Edits to a minibinder against a Chitinophaga STN domain

The starting design was a 73-residue minibinder that laid its second and third helices across strands and loops of an STN domain-containing protein from Chitinophaga. All structures and binding effects described here were computed, not measured.

Target sequence: MKLTALLLLSACMCVSAKTLSQQVTISEKNAPLEKVFREIKRQTGYSFVYTARQLEKAAPVTLTVKNSHIREVLEACFRNQPLIYTLLDDMVIVKEKLPAIPRYDLPATPPPVKVKGKI

Starting design: DPYISEAMVTAAIAAATDEDGLLRMLDILIRLEQGPQPHLSAAERMMLIRRLRRAIKRLNRRLNGLPPDPDDQ

In silico complex, binder last:
């Protein structure tokens, strides 16, 4: 009798530990990017920060992830978009992709300003 | 390497009603997080960062027609 009660209590504790927010599961098909952002926010608490102009460029999202961490979800979400993201604290900041700069190597220092004879 | 003051943050938050205000607050926040601010103590910097984050989230939800988040109130 007491052994069965201990086993039931142990099983309950294990189930409780497994229900905490370790999993992000999203299945969307041809969904607007904004809808996908809302669902990720609902499951994770990350706030998405974006503008209407950024969303105008977005393509519909088809995304299936199961038991995934936030980074995996974001990589899949942005893979086929003309947008990128940056994580800052508990926010996902959406930016447009910068145009590729050809092998035009910019120096680590800013270009010198013409200081000769002009100040 | 703009000099960020508490007054600048307060004014940016107070004036922010549209997408341009949102982007301005984001720019200030990034500069606070990533740039040197030798005129601010660590506590002042952290306080300004928290104020900006809260304001950014509120405005972003408002602009996108989302309900208020109880955890942000």
């Amino acid at each position: 009798m007491k052994l069965t009660a201990l086993l039931l209590l142990s099983a309950c504790m294990c189930v409780s530990a497994k229900t905490l927010s370790q999993q992000v599961t999203i299945s969307e098909k041809n969904a607007p990017l904004e809808k996908v952002f809302r669902e990720i926010k609902r499951q994770t608490g990350y706030s998405f920060v974006y503008t209407a102009r950024q969303l105008e460029k977005a393509a519909p999202v088809t995304l299936t992830v199961k038991n995934s961490h936030i980074r995996e979800v974001l990589e899949a979400c942005f893979r086929n978009q003309p947008l990128i993201y940056t994580l800052l604290d508990d926010m996902v900041i959406v930016k447009e992709k910068l145009p590729a700069i050809p092998r035009y190597d910019l120096p680590a220092t800013p270009p010198p300003v013409k200081v000769k004879g002009k100040i | 390497d703009p000099y960020i003051s508490e007054a600048m943050v307060t004014a940016a938050i107070a004036a922010a009603t549209d997408e341009d205000g949102l982007l301005r607050m984001l720019d200030i926040l990034i500069r606070l997080e990533q740039g040197p601010q030798p005129h601010l103590s660590a506590a002042e910097r952290m306080m300004l960062i928290r104020r900006l984050r809260r304001a950014i989230k509120r405005l972003n939800r408002r602009l996108n027609g989302l309900p208020p988040d109880p955890d942000d109130q």

Helix 2 of the binder rested on target V49, T51, L88 and I93, while helix 3 met the S47–Y50 and D89–M91 stretches. Each variant was compared with the template, meaning the best design up to that point.

The first variant was L26S/E33K, in helix 2. L26 had packed against target V49 and I93, and E33 against L88, near the acidic D89. The pair rendered the binder far more potent in prediction and was carried forward. In a shifted pose, S26 kept the I93 contact, K33 formed a salt bridge with D89, and binder I30 reached I93. Turning repulsion into attraction probably helped, although neither edit was tested alone.

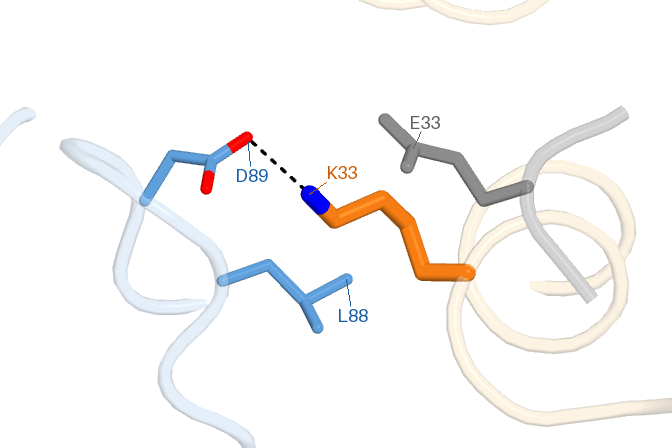
E33K beside target L88 and D89, with the old side chain gray, the new one orange and target residues blue. Only one of the repeated predictions is pictured each time, with dashes for its possible hydrogen bonds; the text goes by what most predictions agree on, which may be fewer bonds.

L29E/I56R replaced a helix 2 residue touching target L88 and M91 and a helix 3 residue touching V49 and M91. The computed result was a large loss. The binder adopted a different pose, with R56 paired to D89 but E29 also near that acid. Charges probably suited this hydrophobic patch poorly.

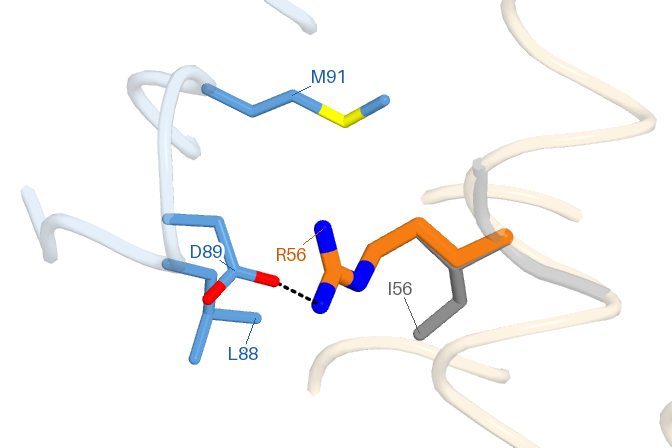
I56R with target L88, D89 and M91.

Q34E altered a helix 2 residue that only grazed target T86 and L88. Predicted recognition of the target was much poorer. The pose shifted, and the glutamate brushed T86 alone. Such slight contacts did not explain the loss, though added negative charge may have contributed.

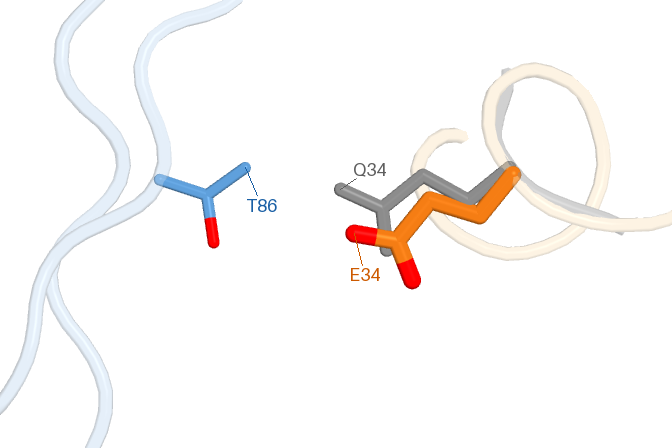
Q34E with target T86.

In S26V/K57H, the serine had touched target I93, while K57 in helix 3 had paired with D90 and packed on M91. With these edits, modelled binding weakened sharply. The packing survived, but the salt bridge disappeared and the pose shifted. The missing charge was a plausible cause, though valine could have shared responsibility.

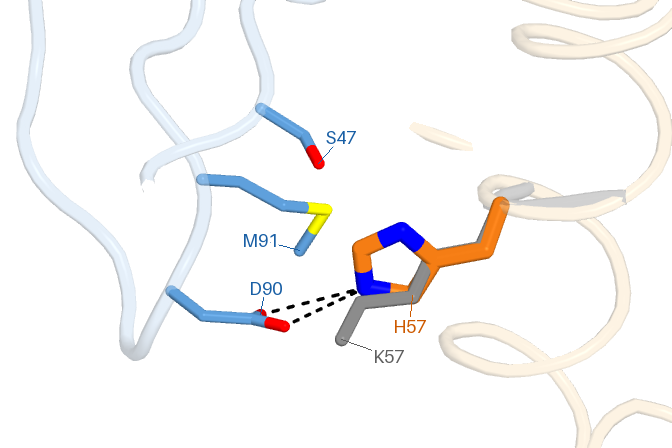
K57H with target S47, D90 and M91.

E19M changed a helix 2 glutamate that packed on target T51 and A52 and hydrogen-bonded to the A52 backbone. The variant was predicted to associate far less readily, and no reliable pose emerged. Methionine cannot replace a carboxylate's hydrogen bonding, suggesting that this polar contact anchored the helix.

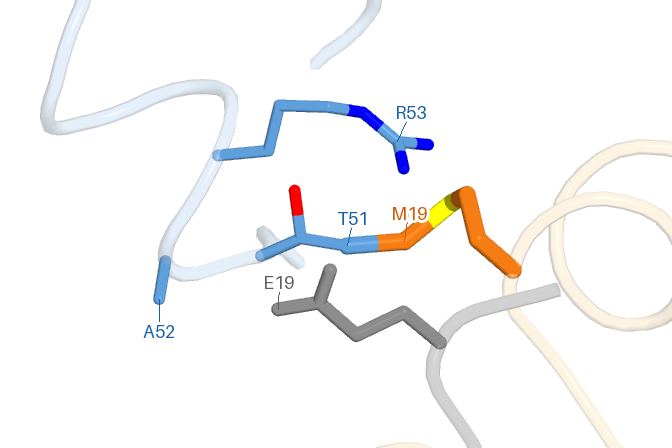
E19M with target T51, A52 and R53.

P67L/D69T fell in the binder's C-terminal loop, where P67 had no stable target contact and D69 paired with target K41. The edits weakened predicted binding. Neither new residue engaged the target steadily. Losing the salt bridge may have mattered, as may losing proline's rigidity.

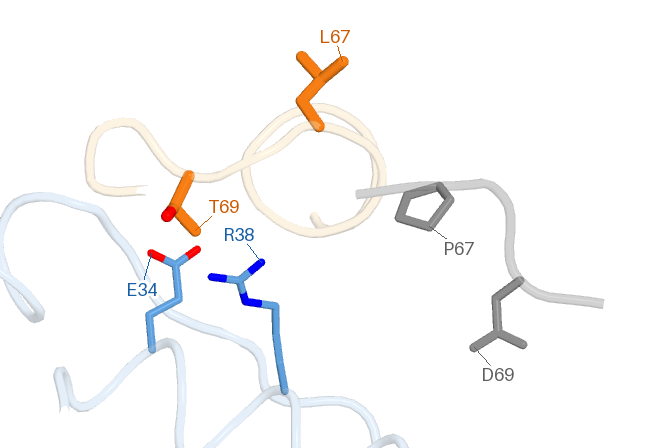
P67L/D69T with target E34 and R38.

D71K reversed a charge in the same loop, at a position with no lasting target contact. It made the binder less potent in the model. The lysine also found no partner, so direct contacts offered no explanation.

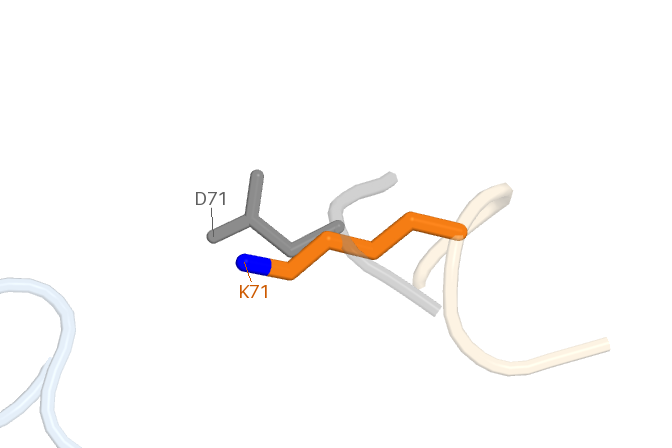
D71K, with no target residue close enough to draw.

N64D altered a helix 3 residue that packed on target Y50 and hydrogen-bonded to its backbone. The predicted outcome was a loss. D64 made no steady contact, the pose shifted, and binder N60 also lost its bond to Y50. Aspartate lacks the amide's hydrogen-bond donor, which this backbone probably required.

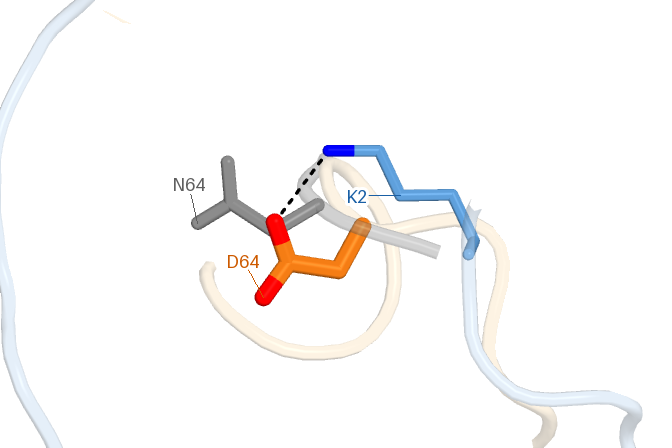
N64D with target K2.

I56K/L66M replaced the isoleucine lying on target V49 and M91 and a loop leucine at the fringe of R38 and Y50. Computed recognition was far poorer, and the binder could not be placed with confidence. As with I56R, a charge on the hydrophobic patch was the likely problem, although neither edit at position 56 was isolated.

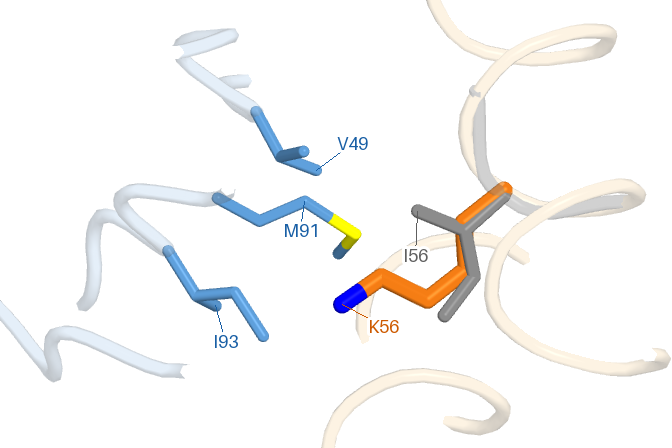
I56K with target V49, M91 and I93.

K33L removed the lysine that lay against target L88 and paired with D89. Predicted binding fell steeply, leaving no dependable pose. Leucine could in principle still pack on L88, so the result pointed to the positive charge as the important feature.

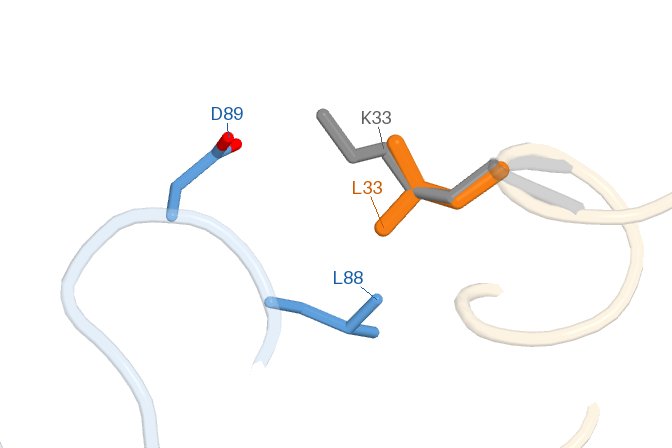
K33L with target L88 and D89.

L22I exchanged a helix 2 leucine on target V49 for its isomer. The variant was expected to associate much less readily than the template. I22 scarcely reached V49, suggesting that side-chain shape mattered here and that branching close to the backbone fitted badly.

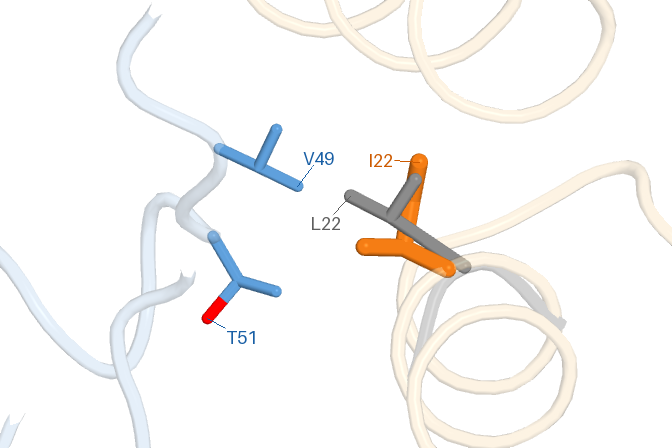
L22I with target V49 and T51.

L23I/Q34R changed two helix 2 residues, the leucine packed on target T51 and the glutamine skirting T86 and L88. The edits strengthened predicted binding, and the variant became the template. I23 still packed on T51, and R34 only brushed T86, L87 and L88. These similar contacts did not reveal the source of the gain.

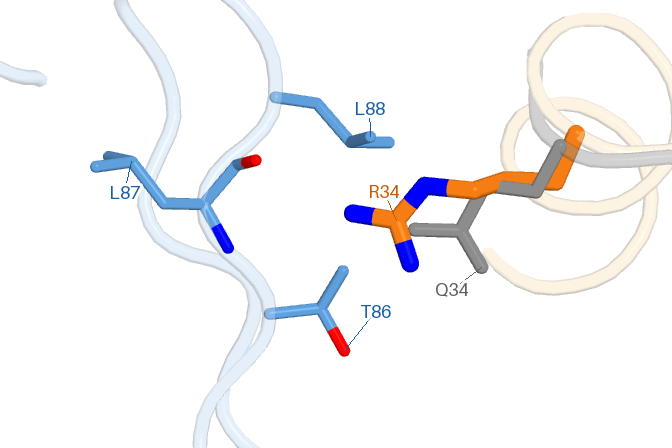
Q34R with target T86, L87 and L88.

D1S changed the binder's first residue, which had no steady target contact. It rendered the binder more potent in prediction and was also kept. S1 made no steady contact either, but binder D71 now packed and paired with target K18, which also lay near the like-charged binder K57. Any effect of the serine was presumably indirect.

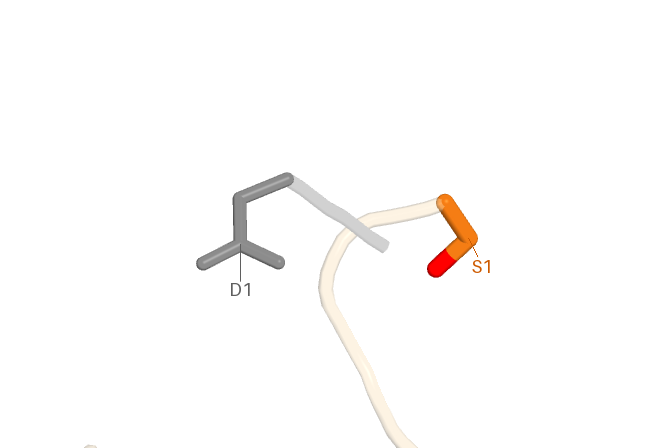
D1S, with no target residue close enough to draw.

S26L/D27A restored the original leucine at the contact with target I93 and removed a neighboring aspartate paired with K95. The computed outcome was a large loss. L26 touched I93, A27 had no stable partner, and in the shifted pose binder E19 lost its hold on target A52 and R53. Either added bulk or the missing salt bridge could have displaced the helix.

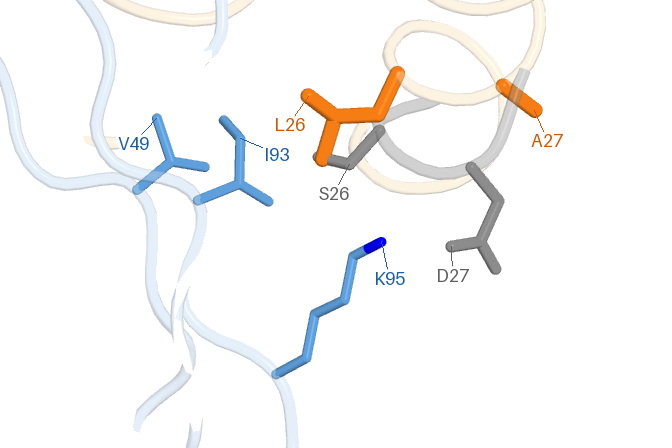
S26L/D27A with target V49, I93 and K95.

In E19N/R34H, the glutamate had engaged target T51, A52 and R53, while the arginine had lightly touched T86–L88. Predicted recognition was much poorer. N19 bonded to the Y50 backbone instead, H34 had no steady contact, and the shifted binder lost a salt bridge from its D20 to target R53. Together with E19M, this suggested a need for glutamate's reach and charge.

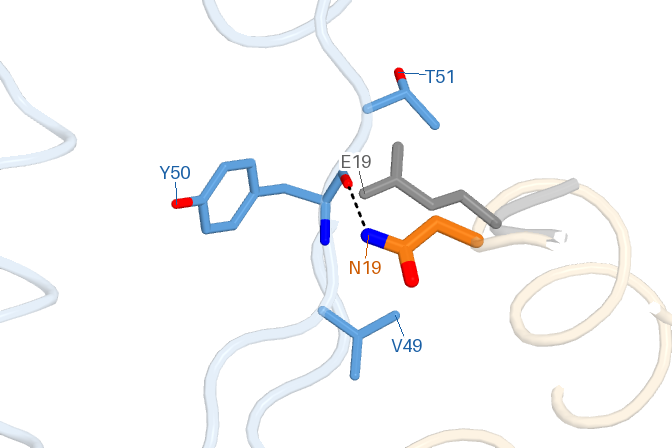
E19N with target V49, Y50 and T51.

R34Q returned the arginine at the edge of target T86–L88 to glutamine. Modelled binding held roughly steady, and the template was retained. Q34 grazed T86 and L88, and binder D71 lost its salt bridge to K18. Arginine thus seemed dispensable, making L23I the likelier source of their earlier joint gain.

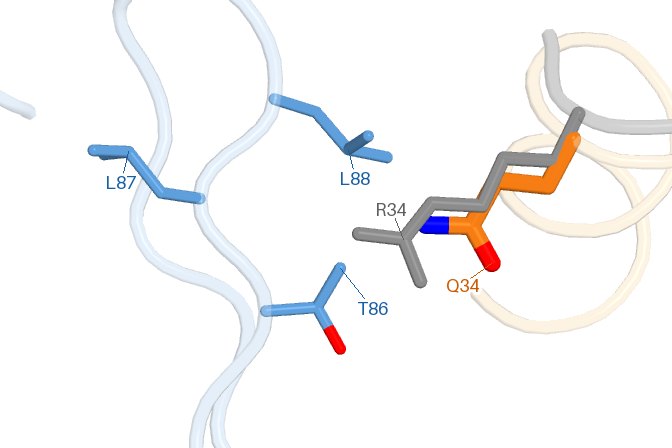
R34Q with target T86, L87 and L88.

I30W/K57Y replaced a helix 2 isoleucine on target I93 and the lysine touching D90 and M91. The variant was predicted to associate far less readily and yielded no credible pose. Tryptophan may have crowded the interface, and tyrosine could not preserve the salt bridge, but their effects were not separated.

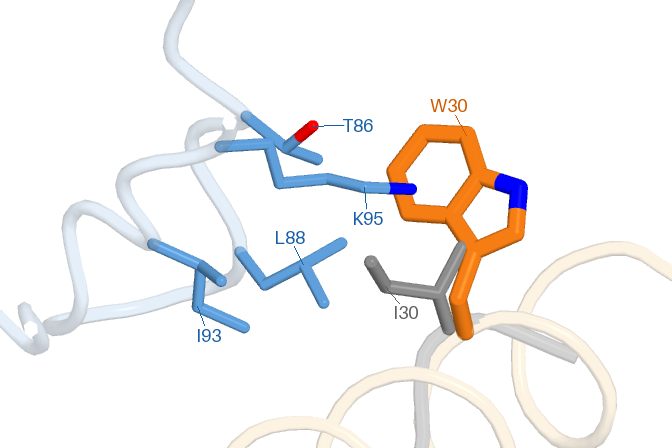
I30W with target T86, L88, I93 and K95.

R34H/G65Q altered two marginal contacts, the arginine near target T86–L88 and a loop glycine near R38. The edits left predicted binding about the same and were not adopted. H34 packed on L88, while Q65 made no lasting contact. This apparent tolerance of histidine further implicated E19N in the loss seen with E19N/R34H.

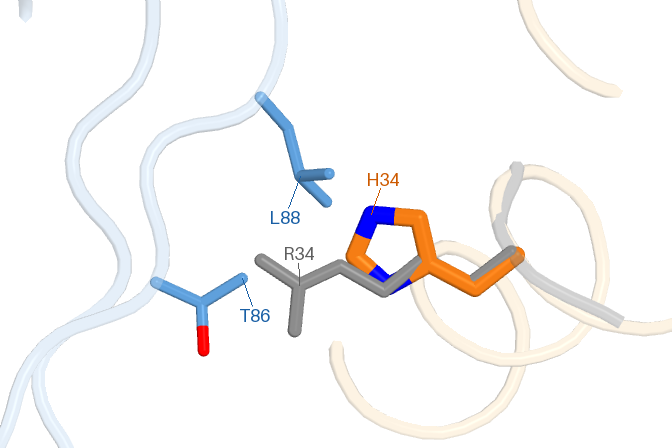
R34H with target T86 and L88.

The best design overall was D1S/L23I/L26S/E33K/Q34R. Its predicted binding was far better than that of the starting design, and its interface was modelled with confidence.

Final design: SPYISEAMVTAAIAAATDEDGLIRMSDILIRLKRGPQPHLSAAERMMLIRRLRRAIKRLNRRLNGLPPDPDDQ

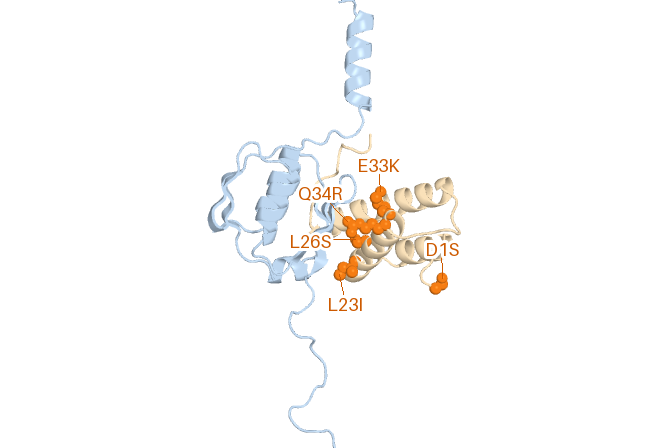
The final complex, with the target pale blue, the binder pale orange and side chains that differ from the start as orange spheres.

The predictions favored a hydrophobic center on target V49, T51, L88 and I93, supplied by binder L22, I23, L29, I30 and I56. Position 22 preferred leucine to isoleucine, and the best design had a small serine at 26. Around this center, they favored positive residues at binder 33 and 57 facing target D89 and D90, glutamate at 19 for target A52 and R53, and amides at 60 and 64 along the F48–Y50 backbone. Binder aspartates 20, 27, 69 and 71 paired with target R53, K95, K41 and K18, respectively, though these bridges' individual worth remained uncertain. The results argued against acids at binder 33, 34 or 64 and against losing the E19 or K33 contacts. On the weaker evidence of paired edits, they also disfavored charges at 29 or 56 and added bulk at 26 or 30.